# Substitutions in an antibody against 8-oxo-dGTP diphosphatase

Our target was a bacterial 8-oxo-dGTP diphosphatase, an enzyme that clears away an oxidized nucleotide.

Target sequence: MIHVSAAIIKKETGEILICQRGAGGVCEYLWEFPGGKLEPGETSEECLLRECREELGIEIMVQELFAQTTYAYPEITIAFSFFRAKLIQGEPKAEVHESIKWVLPVELKFYEFCPADVAVVERLLVNQ

Starting antibody Fv: VH: QVQLLESGGGLVQPGRSLRLSCAASGFTISSYSMHWVRQPPGKGLEWVSGSNAYTGTTVYADSVKGRFTISRDSAKNSLHLQMNSLRVEDTALYYCAKGLLYIRGSHLSDNALDIWGQGTMVTVSS VL: AIRMTQSPSSLSASVGDRVTITCRASQSVKRNLNWYQQKPGKAPNLLIYAASRLQSGVPSRFSGSGSGTDFTLTISSLQPEDFATYYCQQYRTRQFTFGGGTKVEIK

This is the structural model for those sequences.
Amino acid sequence: MIHVSAAIIKKETGEILICQRGAGGVCEYLWEFPGGKLEPGETSEECLLRECREELGIEIMVQELFAQTTYAYPEITIAFSFFRAKLIQGEPKAEVHESIKWVLPVELKFYEFCPADVAVVERLLVNQ
Amino acid sequence: QVQLLESGGGLVQPGRSLRLSCAASGFTISSYSMHWVRQPPGKGLEWVSGSNAYTGTTVYADSVKGRFTISRDSAKNSLHLQMNSLRVEDTALYYCAKGLLYIRGSHLSDNALDIWGQGTMVTVSS
Amino acid sequence: AIRMTQSPSSLSASVGDRVTITCRASQSVKRNLNWYQQKPGKAPNLLIYAASRLQSGVPSRFSGSGSGTDFTLTISSLQPEDFATYYCQQYRTRQFTFGGGTKVEIK
């Protein structure tokens, strides 16, 4: 089983950061919350701090766990933990992503998300 | 064991057609991007075509667009390349390759080709 | 399509040497670049993805760096099994492209 942490990063305006995957691959051009696979010995918070620095060039404060989901491919199961987070410093850069955007929670419905994120998006739309 | 095995290569005259097959074992192709990459004798790698199972998108190199068609057969767990109007410059060893599984992270790894077959040789000559 | 230019096209080196191979893209590919190793008569093997991440099982003497248009593959101390041809490949667009390859030969 692979463990992945993802961050629902909010800035003071109430906008949430979403990231678009690039060309190719299974989820090409679909949207996702930033994060990544835990490295050996790494906590979820450490993983999110590292991934946000590497992918986006930002510092975040990790807050509470929002949701946990499991997504099964035929050969492997992925356990996702989605944390609320706050932007502390920096402007995010699309270093590996096709695009990144700050969007209000109600605007999430206009974006097509990776399958692993769909249930989380639905919950965010309800819990505005 | 994860494995890709190409077949269907051979000697064919210019203007004719050939259909390549790639049988996958140890994994289900429907979860992965799948690709054809060719290598002319003594030369470098050239990406030919890709198939995105999730979005249904197929993409082709400019050199083969309109002549080649990539397809999947989920029942047989196989990838195919229909090659029409073959030219001498299509002569190459044709590899089938699998993308890495999508895993969330700073590195969009599902566009990296981690499993390759042995290749099947296509020779186009008079 | 994005043109990928590798340099040098070939090089000769001894065991223990530090080897550097470069790859230049005709336009920015950000960090969307992979490196592969191919030995004679064999299929390519993935070494590095996303410019700098080592694939599982790849020795730590391999490293990748760069972003945008200029990328480098480095072998810190060349081993006998590293004599091979190395290819970069961009995935910034739906049409992937490979570099022309760099052949590393024993001196």

The target's site combined hydrophobic strand residues, including Val4 and Phe80, with acidic ones such as Glu32 and Glu75, and loops around Gly25 and Val96. Antibody residues are marked heavy or light, unmarked residues are the target's, and numbering is sequential along each chain. All structures and outcomes here were computed predictions, untested by experiment.

## Round 1

We began with heavy Y102D/light R94W. Heavy Tyr102 lay against Arg21, Cys27 and Cys114 and hydrogen-bonded to Glu32, while light Arg94 touched Ala23 and Tyr29 and paired with Glu28.

The variant ranked far lower than the start. It could not be placed reliably, so we had no new contacts to inspect. Replacing an aromatic ring with a carboxylate near Glu32 may have hurt, but neither substitution was isolated.

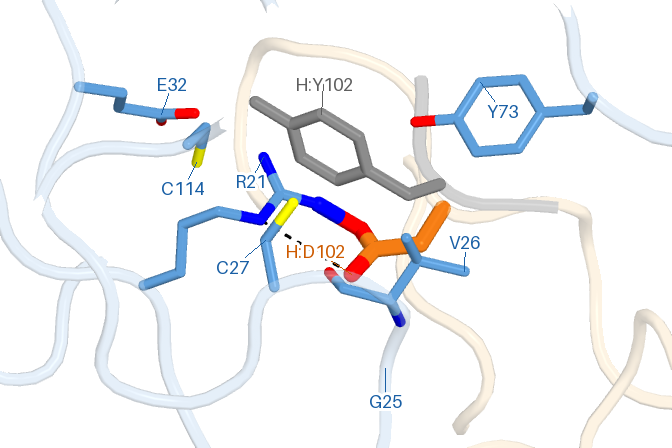
Heavy Y102D near Arg21, Glu32 and Cys114, with the old side chain gray, the new orange and target residues blue. Each close-up shows one of several predicted models, with close polar atoms joined by dashes; a bond that most other predictions lack is treated as absent in the text.

## Round 2

Next came heavy L101R/S106V. The leucine rested on Tyr73 and Ile76, and the serine only grazed Glu55 and Val96.

This pair outperformed the start in silico and became the best design so far. Heavy Arg101 kept the Ile76 contact and formed a salt bridge with Glu75, while heavy Val106 packed against Glu55. Charge pairing, added packing or both probably helped.

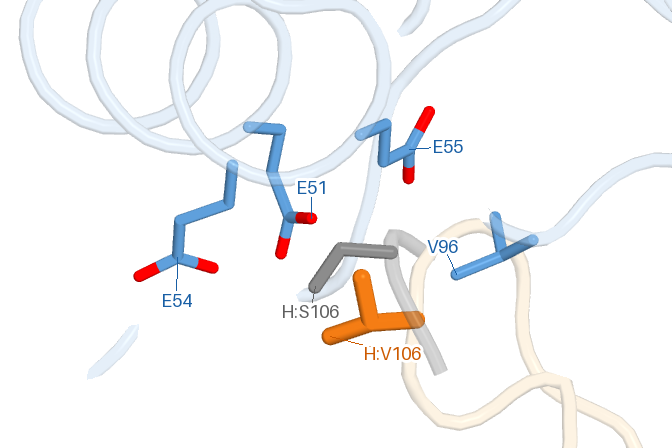
Heavy S106V beside Glu55 and Val96.

## Round 3

Heavy N52D/light R92G replaced an asparagine hydrogen-bonded to the Gly25 backbone and an arginine paired with Glu98.

It ranked far lower and was dropped. No dependable pose emerged. Both substitutions made the antibody more negative, which plausibly suited this acidic site poorly.

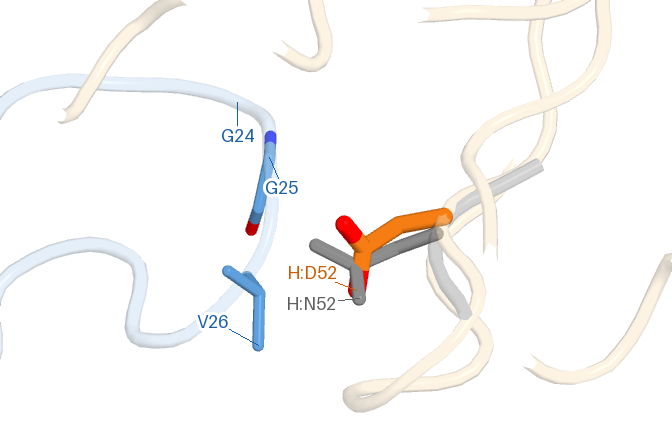
Heavy N52D near Gly24, Gly25 and Val26.

## Round 4

In heavy S33T/light Y91I, the old residues just brushed Gly25 and Ala23, respectively.

The ranking hardly moved, and the pair was not kept. Heavy Thr33 skimmed Gly24 and Gly25, and light Ile91 found no lasting partner. Although heavy Asn111 gained a bond to the Gly24 backbone, both substituted positions seemed peripheral.

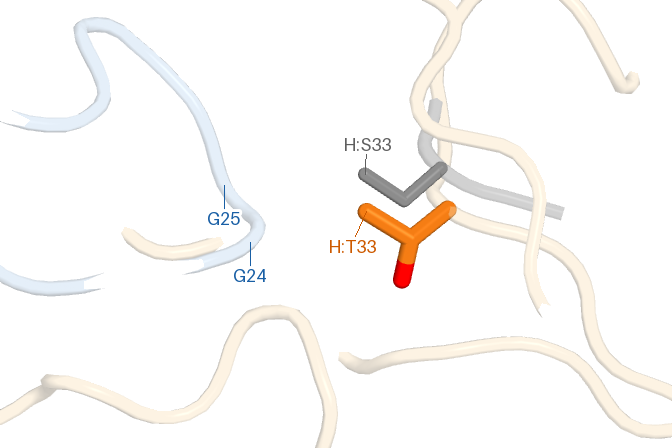
Heavy S33T beside Gly24 and Gly25.

## Round 5

Light N32F changed an asparagine that scarcely reached Val96.

It ranked higher and was carried forward. The new ring packed against Val96 and His97, and light Arg31 gained a bond to the Glu54 backbone. Covering that patch apparently outweighed losing the salt bridge between heavy Asp110 and Arg21.

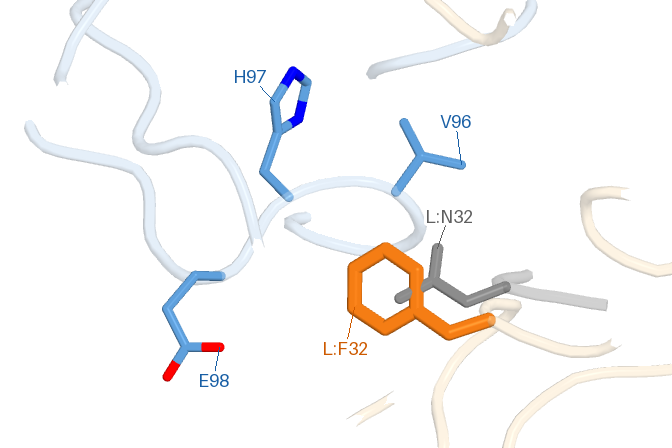
Light N32F with Val96, His97 and Glu98.

## Round 6

Then came heavy F27V/D110K. The phenylalanine grazed Glu75, while the aspartate touched Gly25 and hydrogen-bonded to the Val26 backbone.

This variant underperformed by a wide margin in silico and was discarded. Heavy Val27 had no stable contact, and heavy Lys110 merely brushed Arg21. Losing the backbone bond and bringing positive charge toward Arg21 were plausible costs, though heavy Thr28 also lost a bond to Glu75.

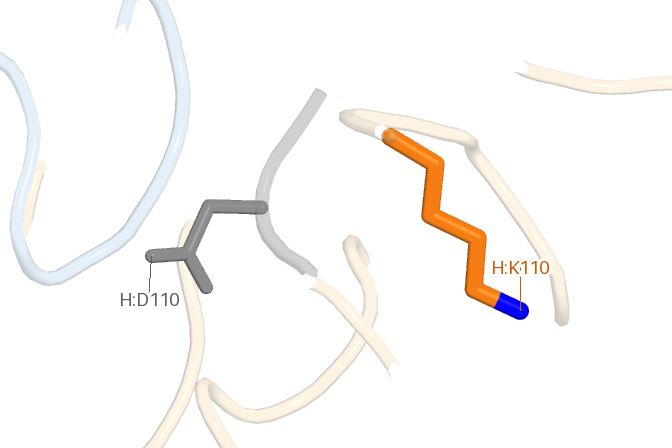
Heavy D110K, with the old binder laid onto the new pose.

## Round 7

Heavy S31L/R101Y altered a serine at the edge of Pro74 and the arginine that engaged Glu75 and Ile76.

The pair ranked lower and was set aside. Heavy Leu31 packed against Pro74, and heavy Tyr101 against Ile2 and Ile76. That extra packing seemingly could not replace the Glu75 salt bridge.

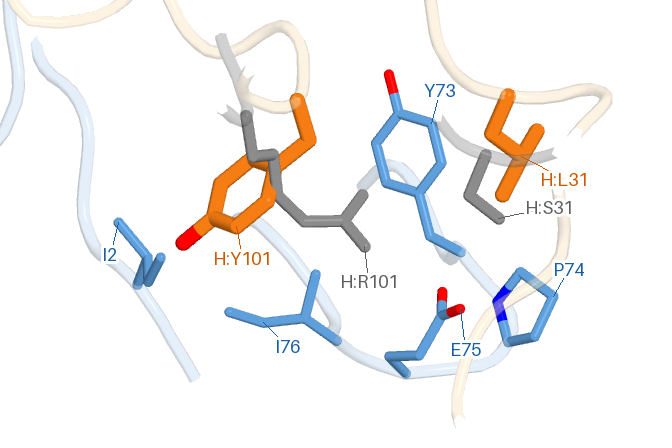
Heavy S31L/R101Y around Ile2, Pro74, Glu75 and Ile76.

## Round 8

With heavy T55K/light R92L, we return to the arginine paired with Glu98, alongside a threonine that grazed Glu28.

The result underperformed in silico, leaving the best design so far in place. Heavy Lys55 formed a salt bridge with Glu112, but light Leu92 only skimmed Ala23, and several heavy-chain contacts with Gly25 and Val26 disappeared. Those losses, or giving up Glu98, may have outweighed the new bridge.

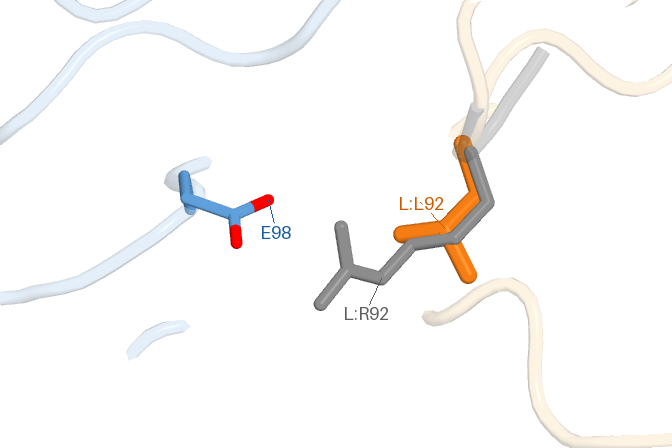
Light R92L near Glu98.

## Round 9

Heavy Y32V/light F96W changed a tyrosine in faint contact with Glu75 and a phenylalanine with no consistent target partner.

It ranked higher and became the best design so far. Neither new residue held a steady target contact, yet the pose shifted. Heavy Arg104 gained a salt bridge with Glu55, and heavy Val106 now sat against Val4, Ala6, Gly35, Gly36 and Phe80. The effect was presumably indirect, since contacts at the substituted positions did not explain it.

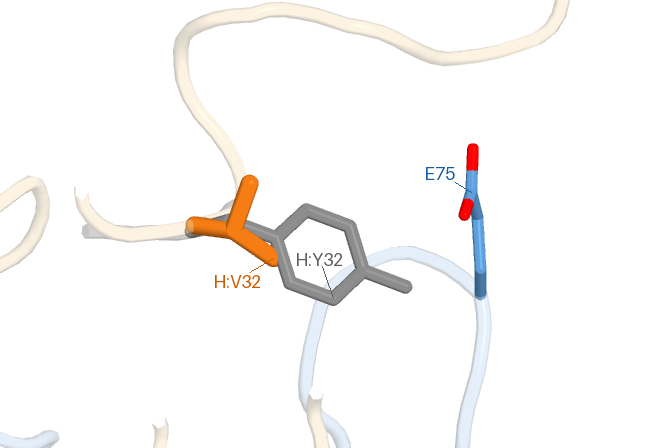
Heavy Y32V near Glu75.

## Round 10

Heavy V106S/light F32L replaced that valine, together with the ring covering Val96 and His97.

Ranking lower, this variant was not retained. In a shifted pose, heavy Ser106 hydrogen-bonded to Glu55 and touched Val96, while light Leu32 kept Val96 but lost His97. Reduced nonpolar packing at either position could have been responsible.

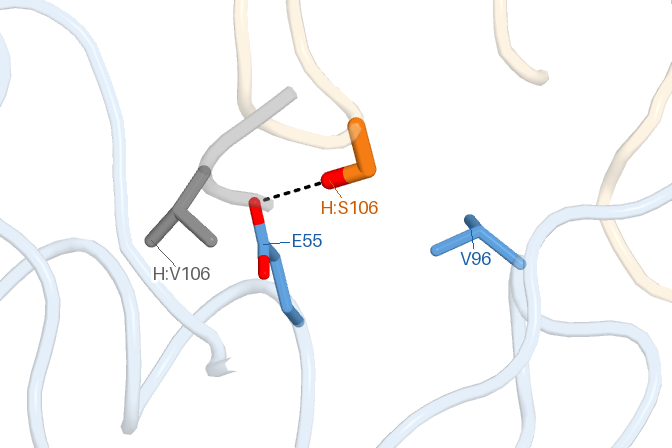
Heavy V106S near Glu55 and Val96, with the old binder laid onto the new pose.

## Round 11

Heavy R101L/light F32N restored two starting residues. The arginine had engaged Glu75, Ile76 and the Pro74 backbone, and the phenylalanine Val96 and His97.

The reversion ranked far lower and was dropped. The pose moved, heavy Leu101 kept only Ile76, and light Asn32 hardly reached Val96. Weakening two separate anchors at once probably explained the size of the fall.

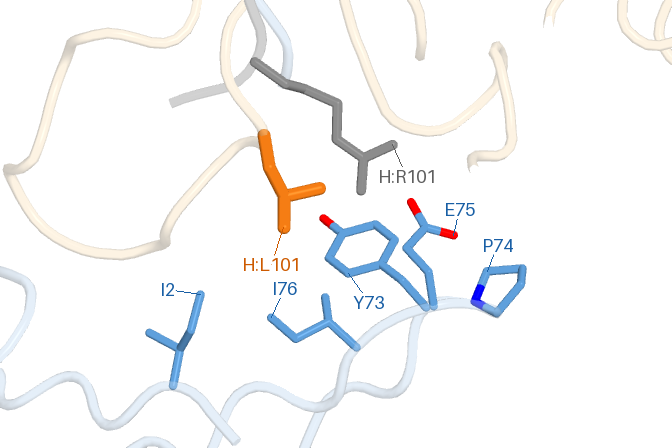
Heavy R101L beside Pro74, Glu75 and Ile76.

## Round 12

In heavy N52S/T57K, the asparagine had bonded to the Gly25 backbone, and the threonine had grazed Glu28.

The variant ranked about level and was not adopted. Heavy Ser52 lost steady contact, whereas heavy Lys57 formed a salt bridge with Glu28. Gains and losses may have cancelled.

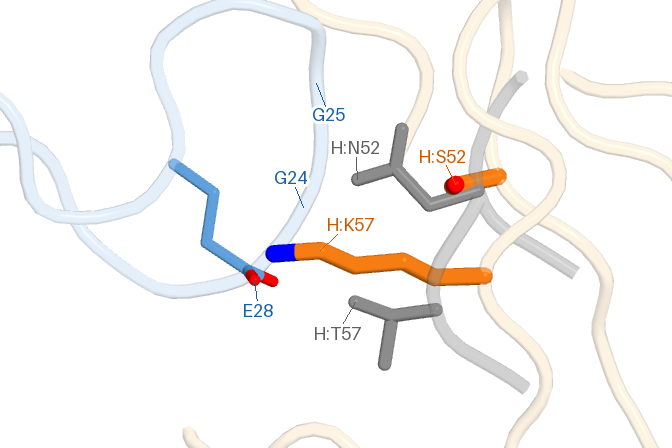
Heavy N52S/T57K near Gly24, Gly25 and Glu28.

## Round 13

Light R92H/R94L exchanged two arginines, the first paired with Glu98, the second paired with Glu28 and touching Tyr29.

In silico it roughly matched the best design so far, which stayed. Light His92 hydrogen-bonded to Glu98, and light Leu94 packed against Ala23 and Tyr29. Apparently neither salt bridge was essential when other contacts took its place.

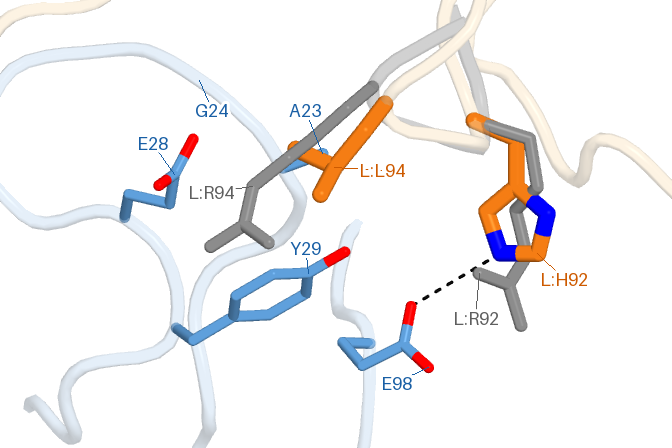
Light R92H/R94L with Ala23, Glu28, Tyr29 and Glu98.

## Round 14

Heavy V106S now came alone, removing the valine nestled among Val4, Ala6, Gly35, Gly36 and Phe80.

It underperformed in silico and was rejected. The pose shifted, and the serine bonded to Glu51 and, through its backbone, Glu55. Here we could assign the loss to one substitution, probably because a small hydroxyl side chain poorly suited that nonpolar pocket.

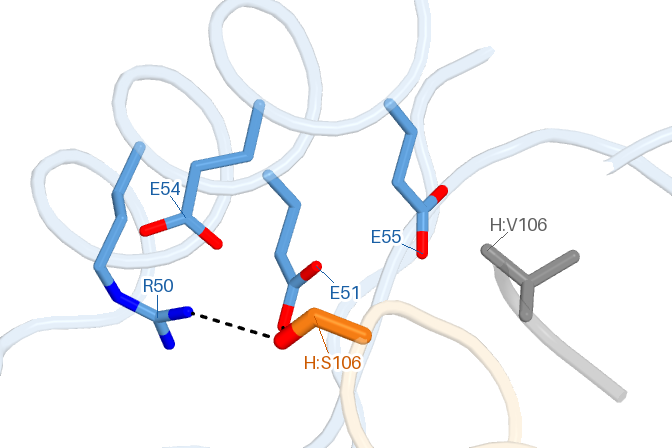
Heavy V106S near Glu51 and Glu55, with the old binder laid onto the new pose.

## Round 15

Heavy Y54L/R104P replaced a tyrosine resting on Gly25 and Val26 and an arginine that paired with Glu32 and Glu55, touched Val96 and bonded through its backbone to Arg21.

This pair ranked far lower and was discarded. In an altered pose, heavy Leu54 met Val26, Cys27 and Pro115, and heavy Pro104 met Tyr71, Phe80 and Ala116. Proline removed the salt bridges and may have distorted the loop, though the leucine's share remained unknown.

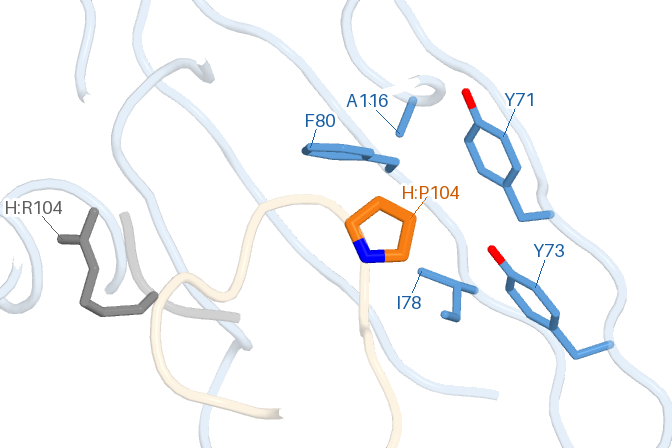
Heavy R104P near Tyr71, Phe80 and Ala116, with the old binder laid onto the new pose.

## What the target asked of a binder

The overall best came from round 9. It carried heavy Y32V/L101R/S106V and light N32F/F96W, and ranked far higher than the start, with a confidently predicted interface.

Final sequence: VH: QVQLLESGGGLVQPGRSLRLSCAASGFTISSVSMHWVRQPPGKGLEWVSGSNAYTGTTVYADSVKGRFTISRDSAKNSLHLQMNSLRVEDTALYYCAKGLRYIRGVHLSDNALDIWGQGTMVTVSS VL: AIRMTQSPSSLSASVGDRVTITCRASQSVKRFLNWYQQKPGKAPNLLIYAASRLQSGVPSRFSGSGSGTDFTLTISSLQPEDFATYYCQQYRTRQWTFGGGTKVEIK

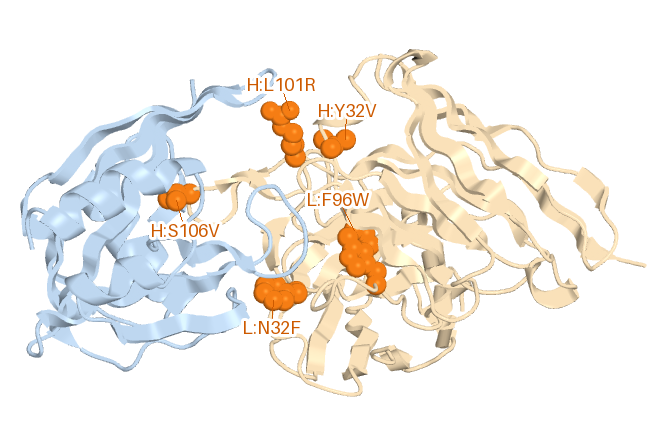
The final complex, with the target pale blue, the binder pale orange and side chains differing from the start as orange spheres.

So what did the predictions favor? The heavy chain's third hypervariable loop carried most of the interface, supported by light-chain contacts along Ala94 to Glu98. Single substitutions gave the clearest evidence, favoring nonpolar valine at heavy 106, beside Val4 and Phe80, and an aromatic ring at light 32, over Val96 and His97. Paired substitutions suggested arginines at heavy 101 and 104, facing glutamates, and a hydrogen-bond donor for Glu98 at light 92.

The predictions disfavored small polar residues at those two packing positions and, less certainly, aspartate at heavy 52 or 102, proline at heavy 104 and lysine at heavy 110. Overall, they favored preserving the central packing and charge pairs over trading existing contacts for new salt bridges at the rim.